Substitutions in an antibody Fv against a bacterial DUF4406 domain-containing protein

Target, the DUF4406 protein: MYIMIAGPYTSGSKNREKWKQNHKKMNKVAYEVHLKGHIPVIGVNVALPIIETVGFDKFEELMMPISLAMAHKCDAVLRIGGASIGADQEVEIFKGKGLPVYYNIDQISLEKV

Starting Fv: VH: QVQLVQSGAEVKKPGSSVKVSCKASGGIFEDDIFSWVRQAPGQGLEWMGWIFVLLRRTNYAQKFQGRVIITADESSNTAYMELNSLKSEDTAVYYCAKDPDVDYDDDDDDDQDYLDIWGQGTMVTVSS VL: DIVLTQTPLSLPVSLGDQASISCRSSQSILYDNGKLLIHWYLQKPGQSPKLLIYKTSNRASGVPDRFSGSGSGTDFTLKISRVEAEDLGVYFCSQRVGEQPTTFGAGTKLELK

Computed backbone of the complex, before any changes:
């Protein structure tokens, strides 16, 4: 499955080290999804390199629109971390489609039988 | 040390607009979050909204949604608050304030910041 | 929105008295098991508010140690061990959780009897 990892990134904080920690947590979880034989998808990993290139004043234009578009292409979502309006918006796409919503890595079955 | 210097007092007619400026000196303006807070005479503090300059992200109090516009100009290190369709009830002192600088080694980042530095306030009087 | 209720609204004192101001919140638990934190501001007559106590119990720079903040859950307290003339004014409690709106208590006026 293509499994989106939905979690906080900026968290309403201006602390860029917190942003890095949140991003690292998403990537660590993505590796666990990979070990289970699934394809991890993180919207931040697609949008952020573009934002770093064209400027952070484009953040609102790029981050959520790209992430939501990618969510529509995924089979399931894994919700991690604390409060995040953006992560909850991603989860709502999967709920609206009746697709799996996971809250713990242990809920995800190995891809191979 | 960071200072916030606001534009001078204004007298406005009902139905008009006001734009208050808040110039930051010192610090790194583009990384800052600025809030606007007003205080009617003899009343308490009322939060109007904030801007995260880096992201151009704004958040407005529901009471002011549709009437308030908060902007920032990085070239002049100035934040602005514009309030439209003024009423006599909008007579108040308008303050800008900024969030604290990032604490470089706080492992307990709780995302519950305060208003560290306040401007001197701008009196806006709305009368016919 | 988190509602903050301050009591009392007016606190008449004599110089040298102890003073205690309460701030009660409408919520106690944040998303992700975080604890609500309260900030305190003092506004002296004719002046802008100034930060006094941040994150419940931390004194801002230059604030005398006769000021102390405490509390948890929904109940928070500011104490002044010995009131001095420069302490007179209006005290506001406040909170801001992530990207949610900032709210203030209605204020407590500390004034001479």
């Amino acid at each position: 499955m293509y499994i989106m990892i939905a979690g906080p990134y900026t968290s309403g904080s201006k602390n860029r080290e917190k942003w890095k920690q949140n991003h690292k947590k998403m990537n660590k979880v993505a590796y666990e999804v990979h070990l289970k034989g699934h394809i991890p998808v993180i919207g931040v990993n697609v949008a952020l390199p573009i934002i770093e290139t064209v400027g952070f004043d484009k953040f609102e234009e790029l981050m959520m629109p790209i992430s939501l578009a990618m969510a529509h292409k995924c089979d399931a979502v894994l919700r991690i971390g604390g409060a995040s309006i953006g992560a909850d918006q991603e989860v709502e796409i999967f709920k609206g489609k009746g697709l799996p919503v996971y809250y713990n890595i242990d809920q995800i079955s190995l891809e191979k039988v | 040390q960071v200072q916030l210097v606001q534009s001078g007092a204004e007298v406005k007619k009902p139905g008009s607009s006001v734009k208050v400026s808040c110039k930051a000196s010192g610090g790194i303006f583009e990384d800052d979050i600025f809030s606007w807070v007003r205080q009617a005479p003899g009343q308490g503090l009322e939060w109007m909204g904030w801007i995260f300059v880096l992201l151009r992200r704004t958040n407005y109090a529901q009471k002011f949604q549709g009437r308030v516009i908060i902007t920032a100009d990085e070239s002049s290190n100035t934040a602005y608050m514009e309030l439209n369709s003024l009423k006599s009830e909008d007579t108040a002192v308008y303050y800008c304030a900024k969030d604290p600088d990032v604490d470089y080694d706080d492992d307990d980042d709780d995302d519950q910041d305060y208003l560290d530095i306040w401007g001197q306030g701008t009196m806006v009087t709305v009368s016919s | 929105d988190i509602v903050l209720t301050q009591t009392p609204l007016s606190l008449p004192v004599s110089l040298g008295d102890q003073a205690s101001i309460s701030c009660r919140s409408s919520q106690s638990i944040l998303y992700d098991n975080g604890k609500l934190l309260i900030h305190w501001y003092l506004q002296k007559p004719g002046q802008s508010p100034k930060l006094l106590i941040y994150k419940t119990s931390n004194r801002a720079s230059g604030v005398p140690d006769r000021f102390s903040g405490s509390g948890s859950g929904t109940d928070f307290t500011l104490k002044i061990s010995r009131v001095e003339a420069e302490d007179l004014g209006v005290y506001f409690c406040s909170q801001r959780v992530g990207e949610q709106p900032t709210t203030f208590g209605a204020g407590t006026k500390l004034e001479l009897k």

The starting site centred on a target loop running from T10 to N15, and on R16 and W19 in the helix after it. Heavy CDR-H2 also reached target F56, D57, F59 and E60, while the light chain met target G12, G82 and A83. Numbering is sequential along each chain. All structures and binding outcomes here were computed, and none was tested by experiment. Each round was compared with the parent sequence, the best design up to that point.

Round 1 was heavy L54V, at a CDR-H2 leucine lying against target W19 and F56. With it, the modelled complex seemed more loosely bound, and the parent sequence stayed. The variant could not be placed reliably. Valine may have been too short to cover both aromatic rings.

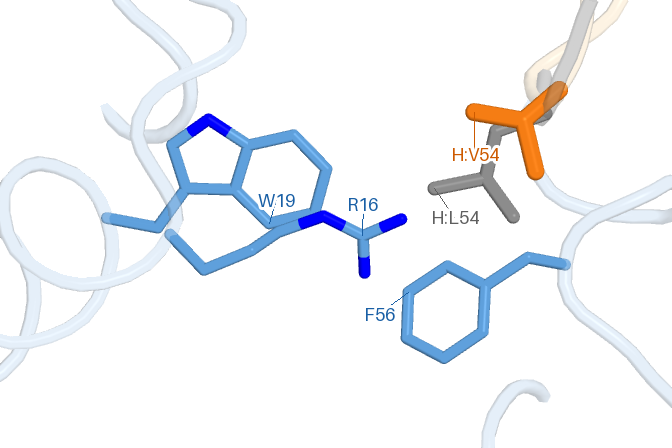
Heavy L54V near target R16, W19 and F56, with the old side chain gray, the new one orange and target residues blue. Here and below, any dashes link polar atoms that lie close in one sampled model; the description keeps to bonds found in a majority of the models.

Round 2 combined heavy D31E + heavy V102P + light D32G. Heavy D31 had a salt bridge to target R16, heavy V102 rested on target K14 and N15, and light D32 hydrogen-bonded to the target G82 backbone. Affinity was predicted to decrease, and the set was dropped. No dependable binding geometry emerged, and the loss could not be assigned to any one substitution.

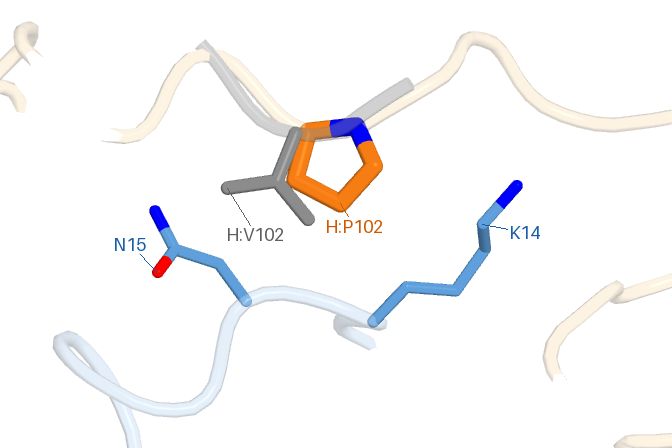
Heavy V102P beside target K14 and N15.

Round 3 was heavy D32S + L55I + R56Q. D32 paired with target K14, L55 touched target W19, F56 and F59, and R56 lay against target D57. Predicted binding moved upward, and this became the parent sequence. S32 made no steady contact, I55 kept only F59, and Q56 stayed on D57. Target K14 now formed salt bridges with heavy D99 and D113 in CDR-H3 and was no longer close to the positive heavy K98, while light D32 lost its hydrogen bond. Better charge pairing around K14 may explain the gain, though no substitution was isolated.

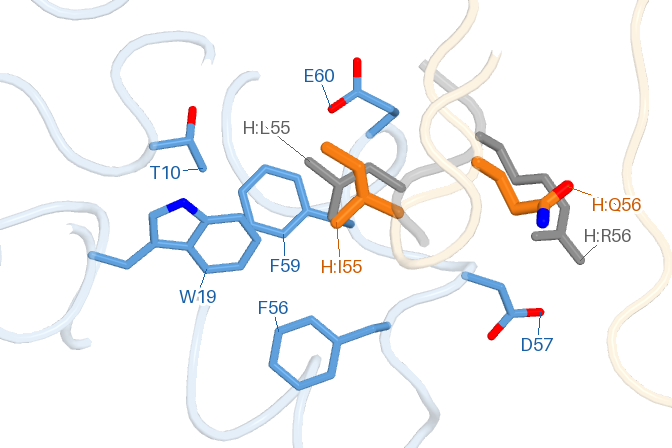
Heavy L55I + R56Q among target T10, W19, F56, D57, F59 and E60.

Round 4 tried heavy L54I, where the leucine now touched target R16, W19 and F56. It was expected to lower affinity and was not kept. Isoleucine retained R16 and F56 and added a backbone hydrogen bond to target D57, but lost W19. Like valine, it branches next to the backbone, a shape that probably suited this spot less well than leucine's.

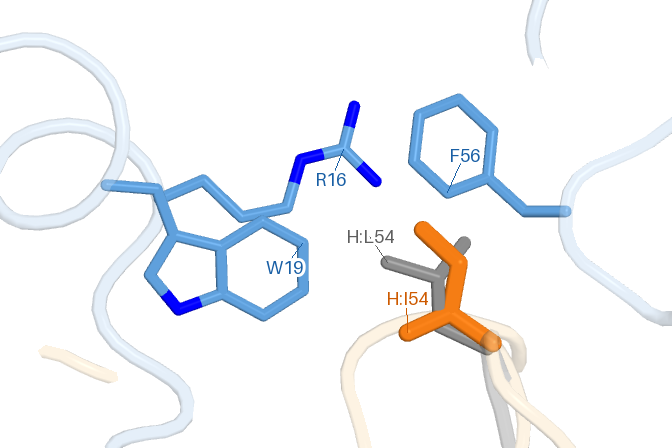
Heavy L54I with target R16, W19 and F56.

Round 5 was heavy I55V, at the residue resting on target F59. With valine in place, predicted binding was much weaker than for the parent sequence, which stood. The variant's position on the target was uncertain. Leucine and isoleucine had both reached F59, so one carbon fewer may have left a gap.

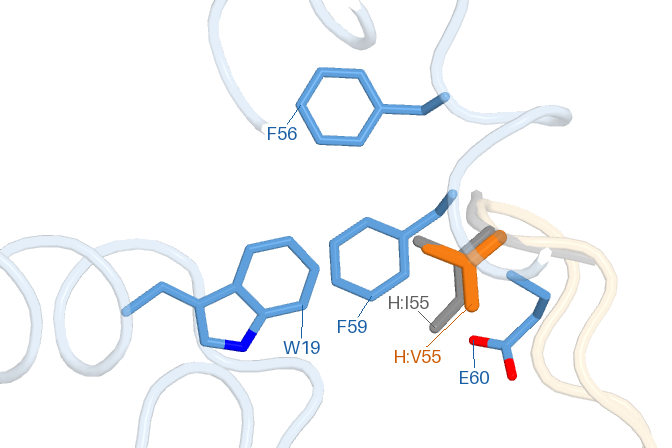
Heavy I55V near target W19, F56, F59 and E60.

Round 6 was heavy D31L, at the CDR-H1 partner of target R16. The modelled complex seemed far more loosely bound, and the substitution was discarded. No trustworthy pose was found. Leucine is close to aspartate in size but cannot pair with arginine, which suggested that the charge mattered.

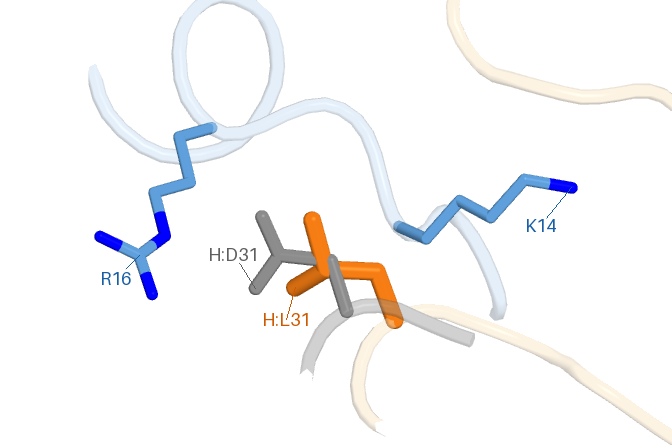
Heavy D31L facing target K14 and R16.

Round 7 was light G98Q, at a CDR-L3 glycine that only grazed target G12. Affinity was predicted to stay about the same, and the parent sequence was retained. Glutamine brushed target S11, G12 and A83, apparently finding room but no firm contact.

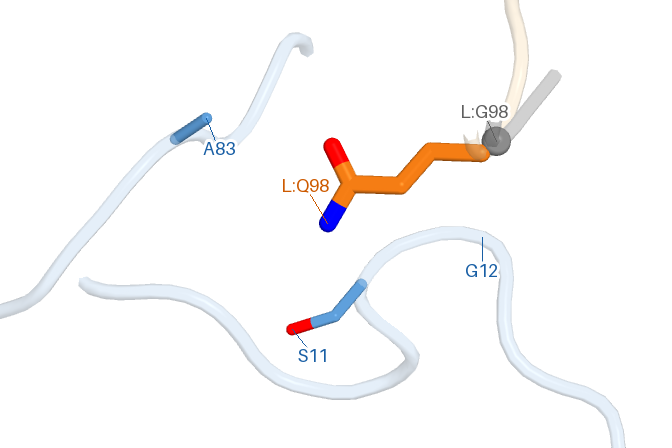
Light G98Q by target S11, G12 and A83.

Round 8 joined heavy D31R + heavy I55V + light G98S, at the residues meeting target R16, F59 and G12 respectively. The computed direction for binding was steeply downward, and none was kept. The complex could not be modelled with confidence. Arginine facing R16 would be repelled, but I55V had been costly alone and could have accounted for the result.

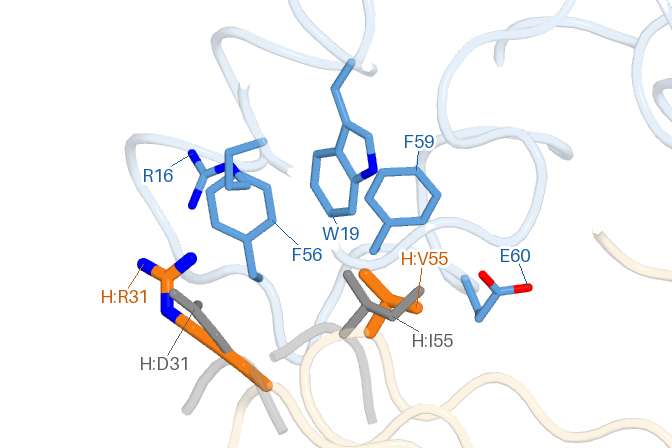
Heavy I55V + D31R with target R16, W19, F56, F59 and E60.

Round 9 was heavy V102G, at the CDR-H3 valine against target K14 and N15. It was expected to reduce affinity, so valine remained. The placement was unreliable. Glycine removes the packing surface and loosens a loop, and either could have contributed.

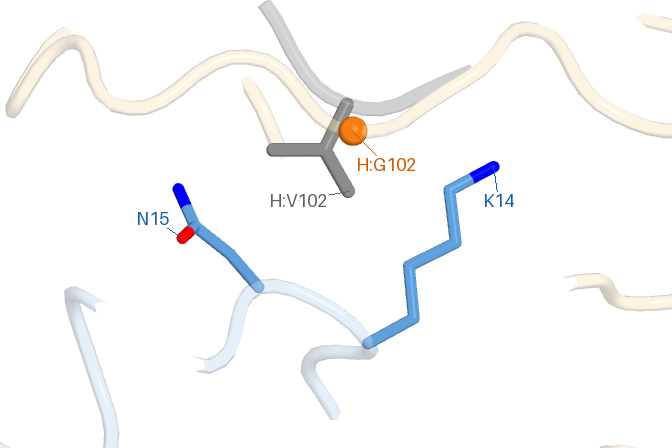
Heavy V102G next to target K14 and N15.

Round 10 combined heavy R57H + heavy D109Y + light E99N. Heavy R57 had a salt bridge to target E60, heavy D109 skimmed target S13, N15 and K18, and light E99 lay on target G12. With these in place, predicted binding was far weaker than for the parent sequence, and they were set aside. No clear pose resulted. Histidine, shorter and mostly neutral, would be a poor partner for E60, but the other substitutions may have shared the cost.

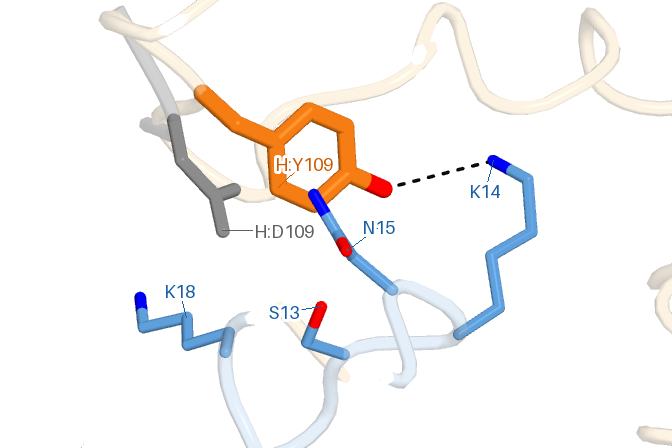
Heavy D109Y near target S13, K14, N15 and K18.

Round 11 was light E99Y, at the glutamate lying on target G12. The modelled complex seemed much more tightly bound, and this became the parent sequence. Tyrosine spread over target T10, G12 and S13 and hydrogen-bonded to the S13 backbone. The small residues of this loop leave the main chain accessible, which probably suited a flat ring with a polar tip.

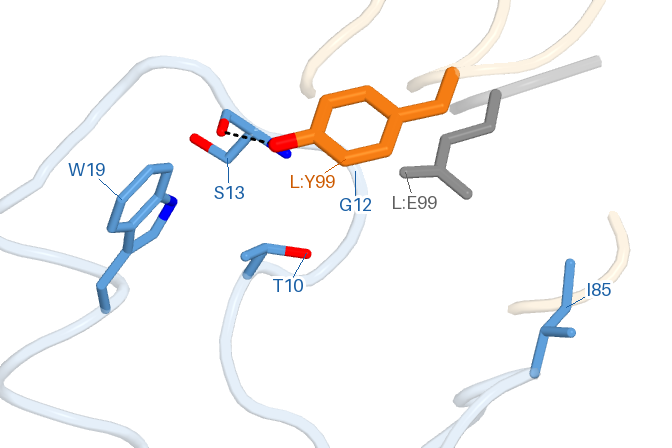
Light E99Y with target T10, G12, S13, W19 and I85.

Round 12 was heavy I33T + heavy D113N + light Y99W. Heavy I33 packed against target K14, heavy D113 paired with its charge, and light Y99 covered target T10, G12 and S13. Affinity was predicted to fall, and the parent sequence stayed. T33 and N113 hardly reached K14. Tryptophan covered the loop and hydrogen-bonded to T10, but target S13 lost its bonds to this position and to heavy D111. A weaker hold on K14 and S13 was a plausible cause, with the individual shares unknown.

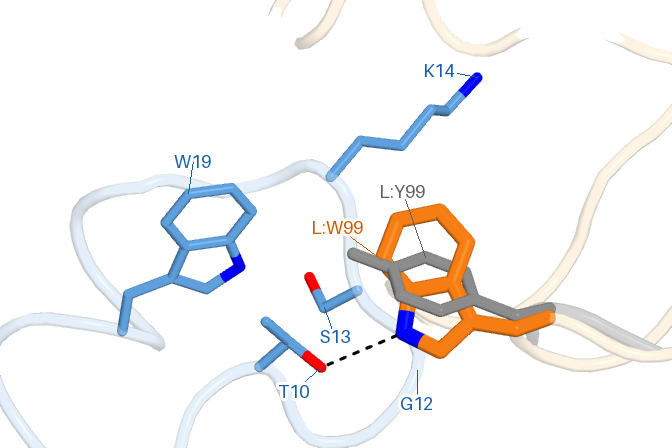
Light Y99W over target T10, G12, S13, K14 and W19.

Round 13 was heavy F52L + light Y31N + light G98S. Heavy F52 touched target K14 and W19, light Y31 lay on target A83, and light G98 grazed target G12. Computed binding went sharply downward, and the set was rejected. L52 kept K14 but lost W19, N31 had no lasting contact, and S98 merely brushed S11 and G12. Light Y99 also left target T10. Removing both aromatic rings probably cost packing, though neither was tested alone.

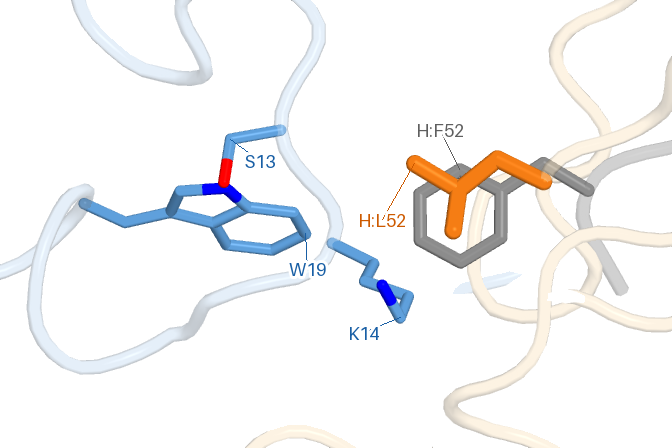
Heavy F52L beside target S13, K14 and W19.

Round 14 was heavy D107V, at a CDR-H3 aspartate with no steady target contact. It was expected to raise affinity and entered the parent sequence. Valine packed against target E17, K18 and Q21, and heavy D103, Y104 and D106 gained backbone hydrogen bonds to target N15. Some contacts went, including a heavy E30 salt bridge to target R16 and a heavy P100 backbone bond to target K14. Removing a negative charge near E17 may have let this acidic loop settle on the helix, with valine against the carbon stems of its side chains.

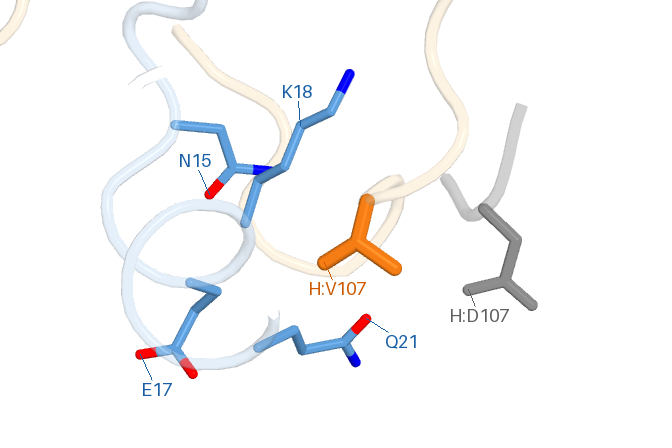
Heavy D107V with target N15, E17, K18 and Q21, the earlier binder superposed on the variant's pose.

Round 15 was heavy D99E, where aspartate both packed against target K14 and paired with its charge. With glutamate in place, predicted binding was weaker than for the parent sequence, which was kept. The salt bridge survived without the packing. The heavy E30 and P100 contacts returned, but backbone bonds from heavy Y104 to target N15 and heavy D109 to target K18 disappeared. The extra length may have shifted CDR-H3.

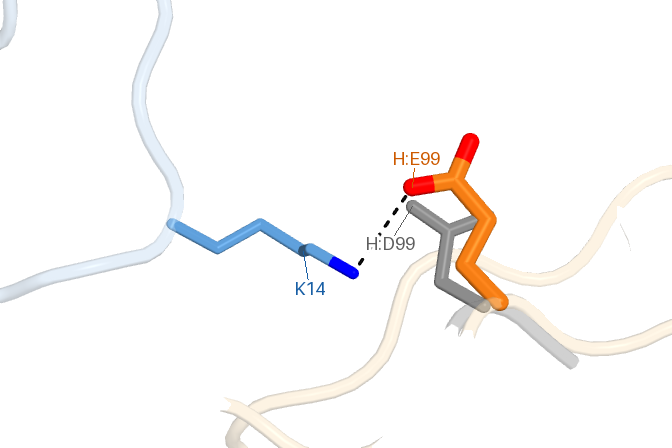
Heavy D99E facing target K14.

Round 16 tried heavy D99K at the same partner of target K14. The modelled complex seemed far more loosely bound, and aspartate stayed. No pose was convincing. Lysine would replace attraction with repulsion, so together with round 15 this suggested a need for both negative charge and short reach.

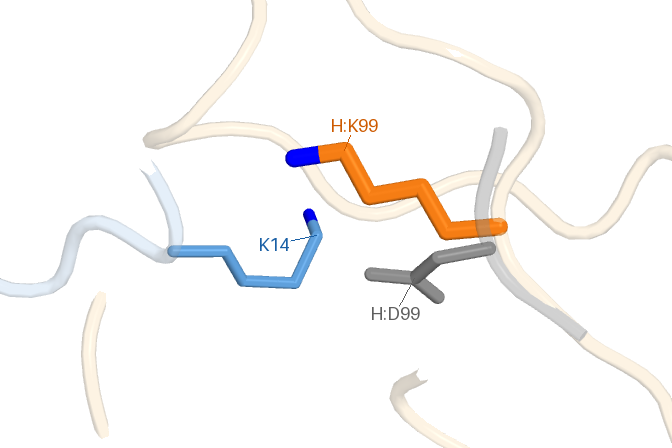
Heavy D99K near target K14, the variant superposed on the earlier design's pose.

Round 17 was heavy D31E + I33T + F52L, at the residues contacting target R16, K14, and K14 with W19, respectively. Affinity was predicted to drop greatly, and the set was not kept. E31 lost the salt bridge despite retaining its charge, T33 scarcely met K14, and L52 again lost W19. Heavy V107 and D109 also let go of target K18. These losses probably added up, but could not be separated.

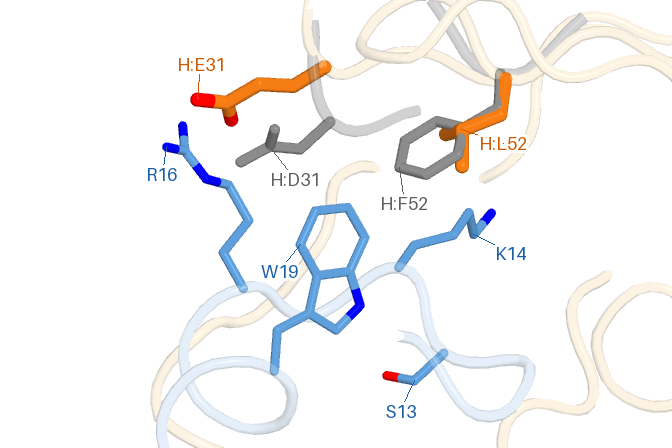
Heavy F52L + D31E with target S13, K14, R16 and W19.

The best design came from round 14 and carried heavy D32S + L55I + R56Q + D107V with light E99Y. Its interface was modelled with confidence, and it was predicted to bind far better than the start.

Final Fv: VH: QVQLVQSGAEVKKPGSSVKVSCKASGGIFEDSIFSWVRQAPGQGLEWMGWIFVLIQRTNYAQKFQGRVIITADESSNTAYMELNSLKSEDTAVYYCAKDPDVDYDDVDDDDQDYLDIWGQGTMVTVSS VL: DIVLTQTPLSLPVSLGDQASISCRSSQSILYDNGKLLIHWYLQKPGQSPKLLIYKTSNRASGVPDRFSGSGSGTDFTLKISRVEAEDLGVYFCSQRVGYQPTTFGAGTKLELK

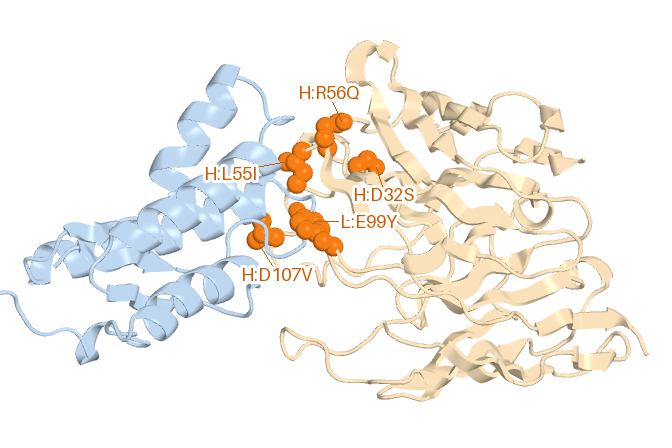
The whole final complex, with the target pale blue, the binder pale orange and side chains that differ from the start as orange spheres.

Overall, the predictions favored short acidic side chains at the target's positive residues: aspartate at heavy 31 for R16, and at heavy 99, alongside heavy D113, for K14. They favored leucine at heavy 54 over target W19 and F56, isoleucine rather than valine at heavy 55 on target F59, and valine at heavy 102 and 107 against target K14 and N15 and the E17, K18 and Q21 patch. Tyrosine at light 99 suited the target loop from T10 to S13. Keeping heavy I33 and F52 at target K14, heavy R57 at target E60 and light Y31 at target A83 also looked preferable, though these were changed only in combinations. The changes to avoid were positive charge facing K14 or R16, longer or uncharged replacements for the paired aspartates, smaller side chains at the hydrophobic contacts, and branching next to the backbone at heavy 54.